Minibinder substitutions against a Brucella cytisi DUF600 family protein

A proline on a β-strand sits in the middle of this site on the DUF600 family protein from Brucella cytisi, with aromatic residues and loops around it. All structures and outcomes here are computed, with effects judged by comparing modelled interfaces rather than by measurement.

Target: MSENMEMLERIARAITDDINVSRIDWTELSIVFSFEDDGFCSGHFGYAYDGDGRPTPFTLNSMDAEISASNYREWLRQDDDRGMIKMLFQFNRQSRKVQAAFEYDNSSRWQVTPANIDVITDELRPDLDAG

Starting 90-residue minibinder: GNWRAAFAFGKDELLSMLREMADSLDSEEQKEDKKEYEEALAELEAIIAKGDEDGGPRIKFLLKKLFDIAFRNGAEIRLLNMILAFMQAV

Modelled complex:
Amino acid sequence: MSENMEMLERIARAITDDINVSRIDWTELSIVFSFEDDGFCSGHFGYAYDGDGRPTPFTLNSMDAEISASNYREWLRQDDDRGMIKMLFQFNRQSRKVQAAFEYDNSSRWQVTPANIDVITDELRPDLDAG
Amino acid sequence: GNWRAAFAFGKDELLSMLREMADSLDSEEQKEDKKEYEEALAELEAIIAKGDEDGGPRIKFLLKKLFDIAFRNGAEIRLLNMILAFMQAV
Repeated sequence: MSENMEMLERIARAITDDINVSRIDWTELSIVFSFEDDGFCSGHFGYAYDGDGRPTPFTLNSMDAEISASNYREWLRQDDDRGMIKMLFQFNRQSRKVQAAFEYDNSSRWQVTPANIDVITDELRPDLDAG
Repeated sequence: GNWRAAFAFGKDELLSMLREMADSLDSEEQKEDKKEYEEALAELEAIIAKGDEDGGPRIKFLLKKLFDIAFRNGAEIRLLNMILAFMQAV
């Protein structure tokens, strides 16, 4: 397993082990991590989708996933670059497939707002094969 | 960001939904959660009413606490989404 995949798996494990996530019936999930200028994760939110695609909003009980996400960001960062300011992390528990998308400039990317709360769950929905 | 601007056009709906959630916490099993929730909501309302520019971090903390309590007590998805939206606006 590559070092990149080891770090992504560490993030997935921290999320799936979280007591708040364990309370939800889900097949796929999306979680958005946000990062401060100093690289520490400043927050997150997620949506867990059941087998019918029904979303449940959640936040994590433990900081473990935020710490793992911060470590991954630092591992990815080259000498002088600022690094990503947001990461969309997506996981399917049946296929074990992971996907990460990185945002470097637009702090409003993936943002939940009063104007988009009826559609944001579709925008963030993973499309990872169950395998 | 400027949390007062973010709250200008949606705070009444958010606060109404939060108060309705508090009222729904009416079982003996929910008594501790209700107390914690109401204390957090009262503080949130006070900070919003006061309007200090540096209230944002405390508002975000209180919204997260309200989210967690609402979530573990089966709150409606729309309330949970509204809390997330305001947490990100702060």

The binder's fourth helix lies along target Pro57, Phe58 and Thr59. Its fifth crosses Pro57, Tyr47 and Phe45 and meets the target loop from Gln111 to Asp118. Substitutions always refer to the binder, and each variant is built on and compared with the running best, initially this design.

With F67Q/A85G/Q88R, predicted affinity decreases sharply. Originally, binder Phe67 covers target Pro57 to Thr59, Ala85 nestles against Val112 to Pro114, and Gln88 hydrogen-bonds to the Val112 backbone. The variant cannot be placed reliably. Lost nonpolar surface and a helix-loosening glycine are plausible causes, but cannot be separated.

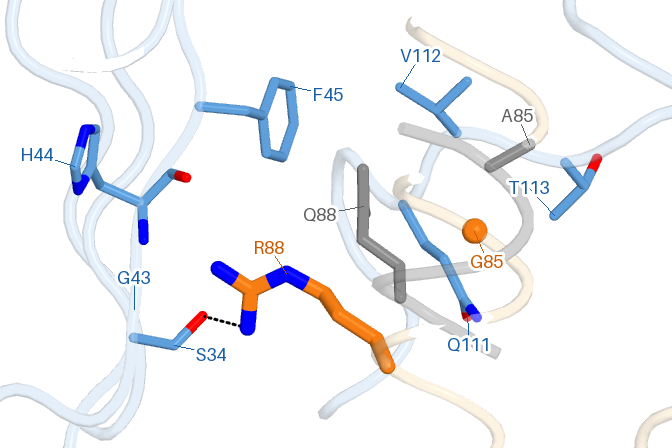
Q88R and A85G near target Phe45, Gln111 and Val112, with old side chains gray, new ones orange and target residues blue. Throughout, dashed lines are the polar contacts of just the one model drawn; the description keeps to bonds found in a majority of the models.

I77F leaves predicted affinity about the same. The isoleucine touches only target Pro57, while the ring also reaches Pro55 and Thr121. There is room for bulk here, but no evident reward.

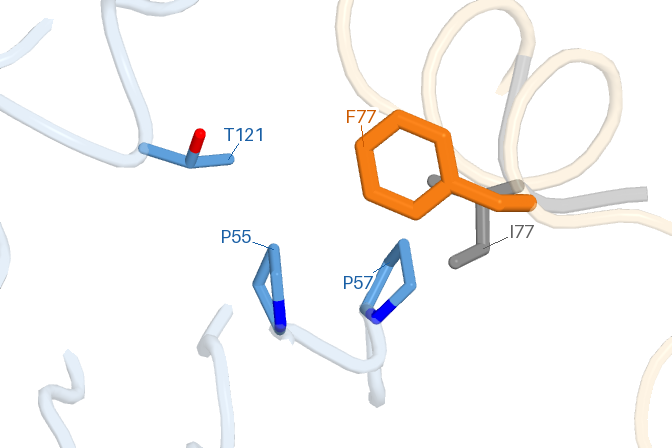
I77F beside target Pro55, Pro57 and Thr121.

L80E/F86I/Q88E is expected to be a much weaker binder, and its pose is uncertain. Binder Leu80 and Phe86 normally rest against target Pro57 and Pro114. New carboxylates beside Pro57 and Phe45 may be costly to bury, though no single substitution can be blamed.

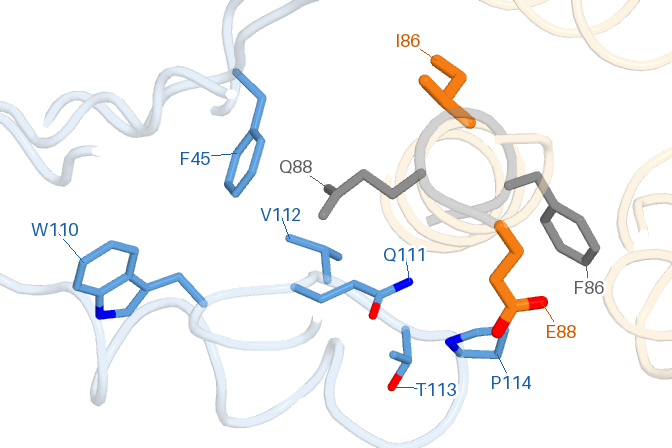
Q88E and F86I laid onto the earlier design's pose, near target Phe45, Val112 and Pro114.

F9E makes the modelled interaction stronger and joins the running best. Neither residue at this binder loop position makes lasting contact with the target, so contacts do not explain the gain.

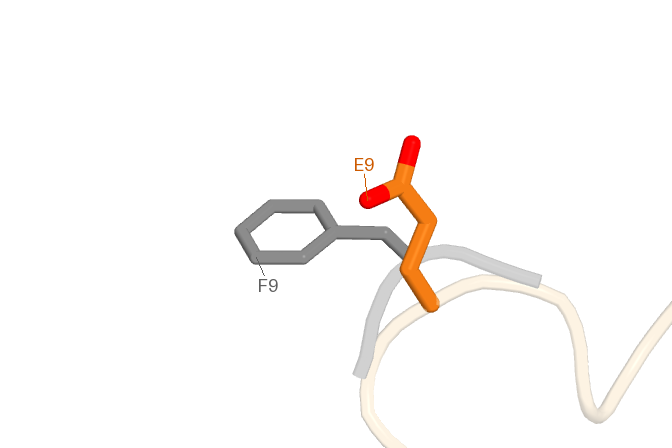
F9E, with no target residue close enough to draw.

After A89F, the modelled interface deteriorates. The alanine on the fifth helix only grazes target Gln111, whereas the ring lies against Pro114. Elsewhere, binder Arg78 regains its starting salt bridge to target Asp118, but binder Phe71 leaves target Asn20. Bulk at this edge may disturb how the helices sit.

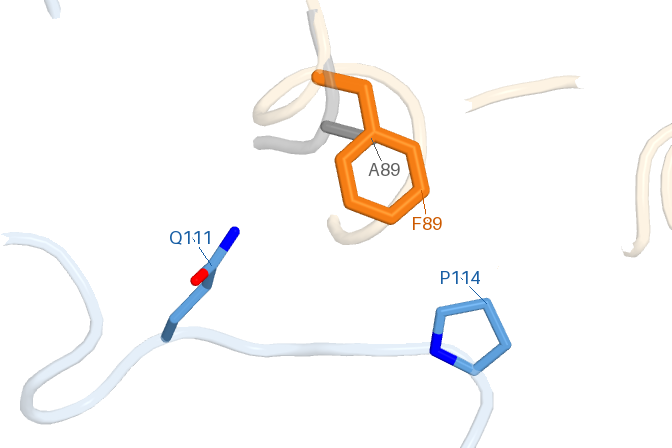
A89F near target Gln111 and Pro114.

Predicted affinity holds steady with L80Y. Where leucine meets only target Pro57, tyrosine also touches Tyr47, Phe58 and Thr59 and hydrogen-bonds to the Gly46 and Phe58 backbones. However, the pose shifts and binder Phe67 loses Pro57 and Phe58, so gains and losses seem to cancel.

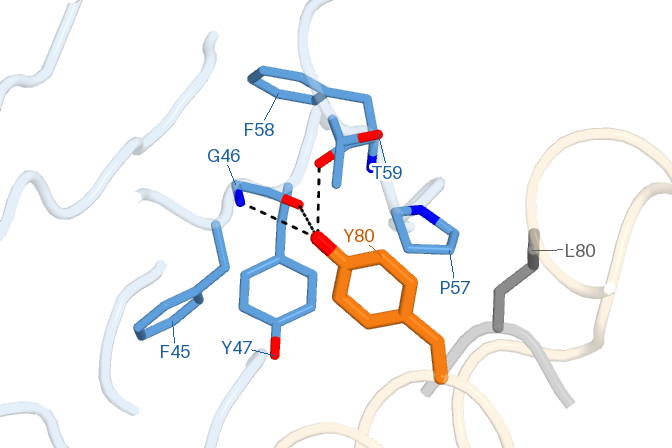
L80Y among target Gly46, Tyr47, Pro57, Phe58 and Thr59.

The modelled interaction gets far weaker with K64H/R72Y/Q88N. Binder His64 stays against target Thr59 but swaps the lysine's hydrogen bond to the Leu60 backbone for one to Thr59. Tyr72 engages target Asn20 and Arg23, where arginine only brushed Arg23, and binder Phe71 loses Asn20. The shorter Asn88 keeps target Phe45 but no longer reaches Gln111 or Val112. Which change matters most is unresolved.

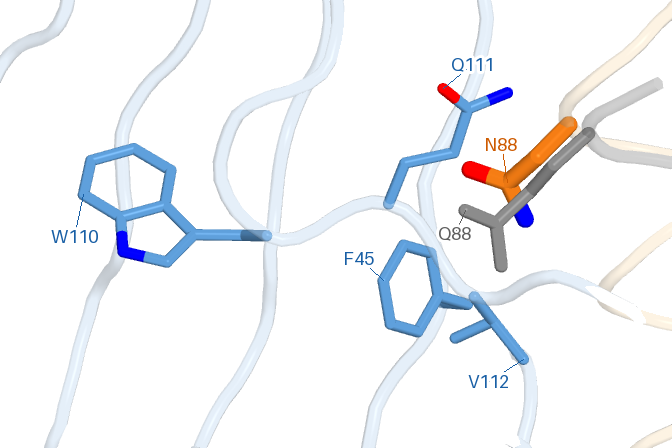
Q88N near target Phe45, Gln111 and Val112.

R72Q/I77T/L80V greatly decreases predicted affinity and yields no dependable pose. Binder Arg72 is peripheral, but Ile77 and Leu80 both cover target Pro57. Smaller β-branched replacements could expose the proline and destabilize the helix, although neither is tested alone.

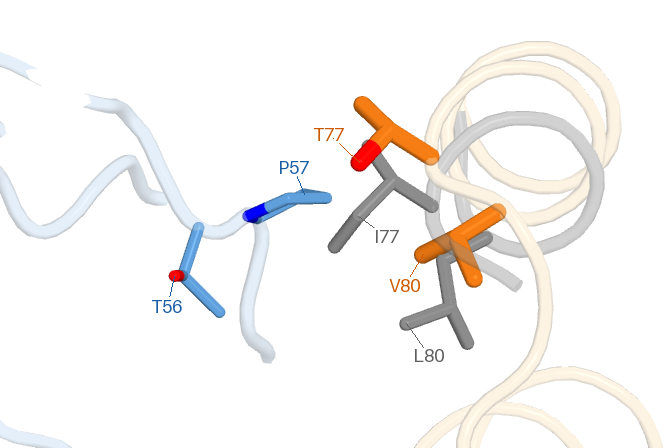
I77T and L80V beside target Thr56 and Pro57.

With N81V, the modelled interface deteriorates severely. Binder Asn81 lies against target Tyr47 and Ile117 and hydrogen-bonds to Tyr47. Valine keeps both neighbours and adds Pro57, but its side chain cannot form that bond. The likely cost is an enclosed tyrosine hydroxyl without a partner.

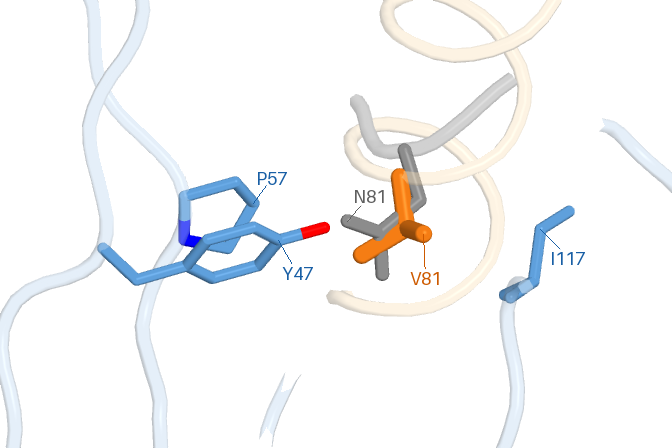
N81V among target Tyr47, Pro57 and Ile117.

Predicted affinity increases with L80K, which is carried forward alongside F9E. Lysine's aliphatic stem preserves the leucine's contact with target Pro57, while binder Ile77 gains Pro55 and Arg78 recovers Ile117 and the Asp118 salt bridge. The benefit may come from better seating of the fifth helix.

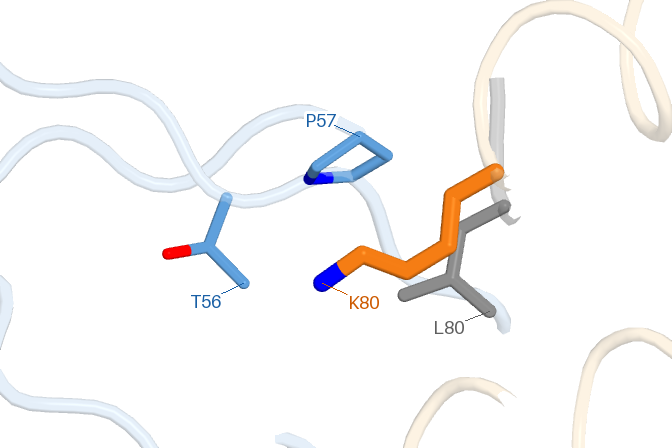
L80K beside target Thr56 and Pro57.

Q88T leaves the modelled interaction essentially unchanged. Threonine retains target Phe45 but gives up Gln111 and Val112, including the backbone hydrogen bond. Binder Lys60 and Lys64 gain bonds to the target Ser42 and Leu60 backbones, perhaps compensating. Losing the Val112 bond is therefore unlikely to explain the earlier Gln88 variants by itself.

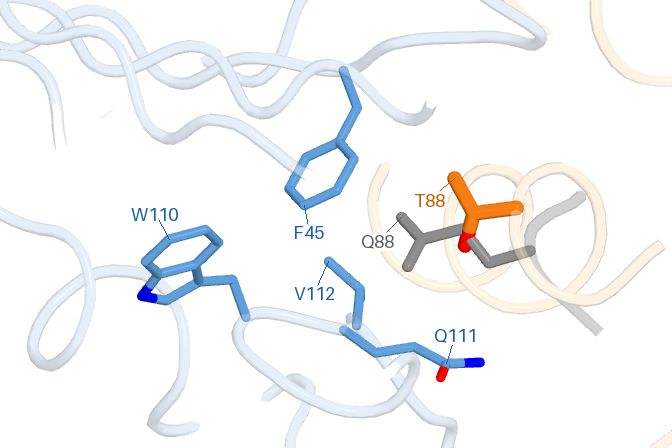
Q88T near target Phe45, Gln111 and Val112.

L25I/I77V/M82L is expected to bind about as well as the running best. Binder position 25 stays clear of the target, Val77 keeps target Pro57 while releasing Pro55, and Leu82 touches Ile117 where methionine touched Pro114. These conservative nonpolar exchanges appear tolerated together.

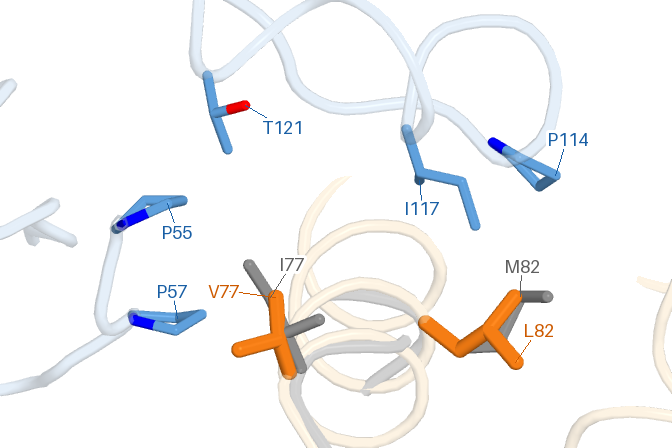
I77V and M82L near target Pro55, Pro57, Pro114 and Ile117.

F67Y/N81L/A85V makes the modelled interaction much weaker. Binder Tyr67 trades the phenylalanine's broad contact with target Pro57 to Thr59 for a hydrogen bond to the Pro57 backbone. Leu81 loses the asparagine's bonds to target Tyr47 and the Ile117 backbone, while Val85 adds Phe45 to the alanine's contacts. Binder Asp68 also leaves target Thr59 for Arg23. The result echoes N81V, but any of the three could contribute.

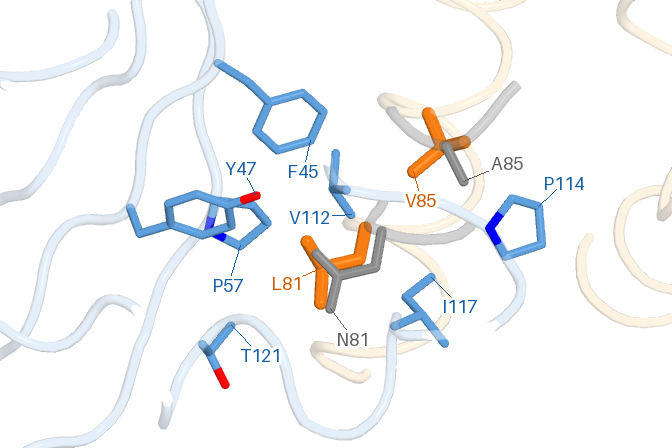
N81L and A85V among target Phe45, Tyr47, Val112, Pro114 and Ile117.

For A49E, predicted affinity scarcely moves. This position on the binder's third helix has no persistent target contact before or after, so the added charge has no partner across the interface.

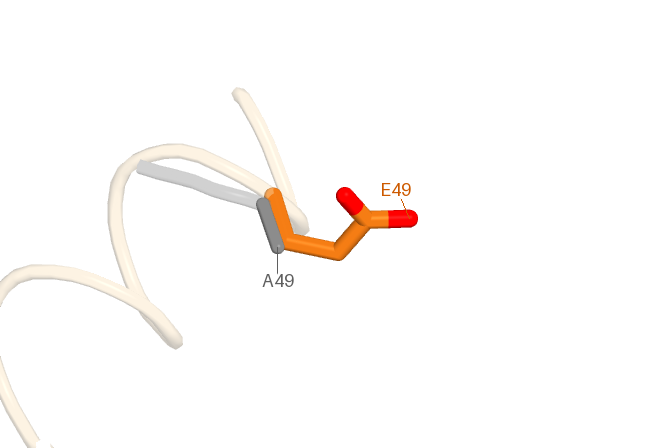
A49E, with no target residue near enough to show.

The modelled interface is about as good with F71H. Histidine keeps the phenylalanine's contacts with target Asn20 and Ile24, loses Phe58 and hydrogen-bonds to the Asn20 backbone. Binder Lys64 and Lys80 gain bonds to the target Leu60 and Pro57 backbones. Polar gains seem to balance the lost aromatic contact.

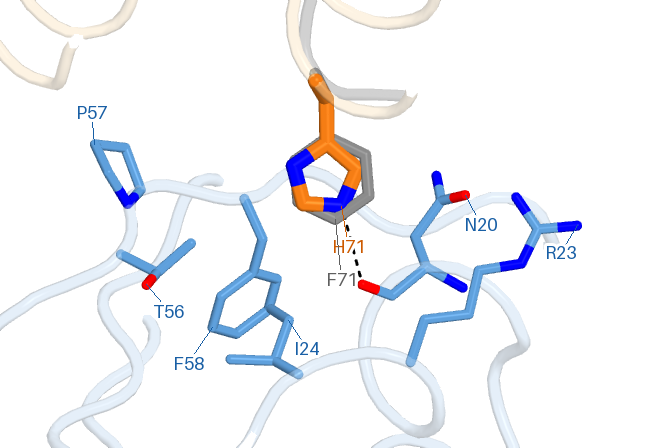
F71H beside target Asn20, Ile24 and Phe58.

F71H/E76S/I77V is expected to be a stronger binder and becomes the running best. Binder His71, Lys64 and Lys80 make the same bonds as with F71H alone. Val77 keeps target Pro57 but not Pro55, binder Gln88 loses target Gln111, and loop position 76 makes no stable contact as either glutamate or serine. Since F71H alone is neutral, the gain needs at least one of its companions, but contacts do not reveal why.

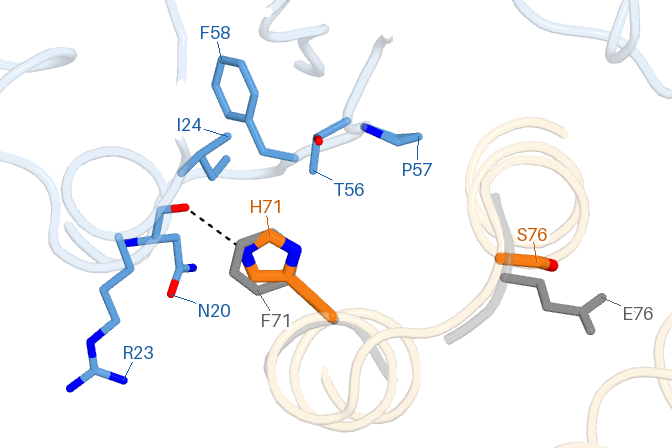
F71H and E76S, with target Asn20, Ile24 and Phe58 among the residues drawn.

The best design overall carries F9E/F71H/E76S/I77V/L80K. Its interface is confidently modelled, and its predicted affinity is far above that of the starting design.

Final sequence: GNWRAAFAEGKDELLSMLREMADSLDSEEQKEDKKEYEEALAELEAIIAKGDEDGGPRIKFLLKKLFDIAHRNGASVRLKNMILAFMQAV

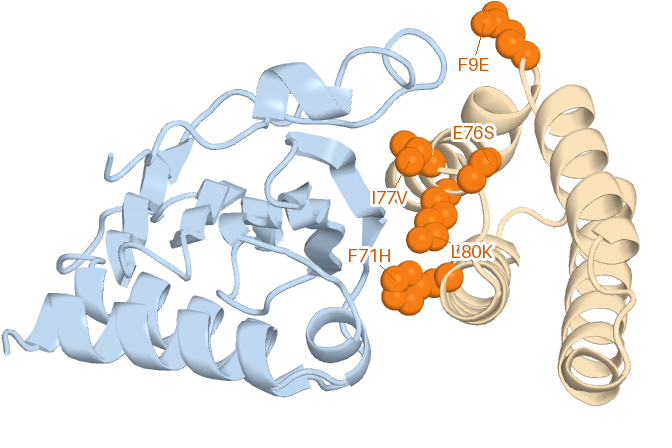
The final complex, with the target pale blue, the binder pale orange and side chains that differ from the start as orange spheres.

The predictions favor a binder that covers target Pro57 while satisfying the polar groups nearby. The clearest preference is for asparagine at binder position 81, hydrogen-bonded to target Tyr47. Around Pro57, they favor lysine at 80 and accept valine, isoleucine or phenylalanine at 77. Either histidine or phenylalanine at 71 suits target Asn20 and Ile24, and glutamate is preferred to phenylalanine at 9, away from the interface.

The rest of the modelled interface rests on binder Phe67 over target Pro57 to Thr59, Lys64 and Asp68 bonded to Thr59, Arg78 paired with Asp118, Leu84 and Gln88 against Phe45, and Met82, Ala85 and Phe86 against the Pro114 loop. Most of these are not varied alone, so keeping them is the cautious choice, though threonine also serves at 88. The predictions argue against a nonpolar residue at 81, a bulky ring at 89 and, more tentatively, thinning the cover over Pro57 at several positions at once. Extra contacts alone do not reliably raise predicted affinity.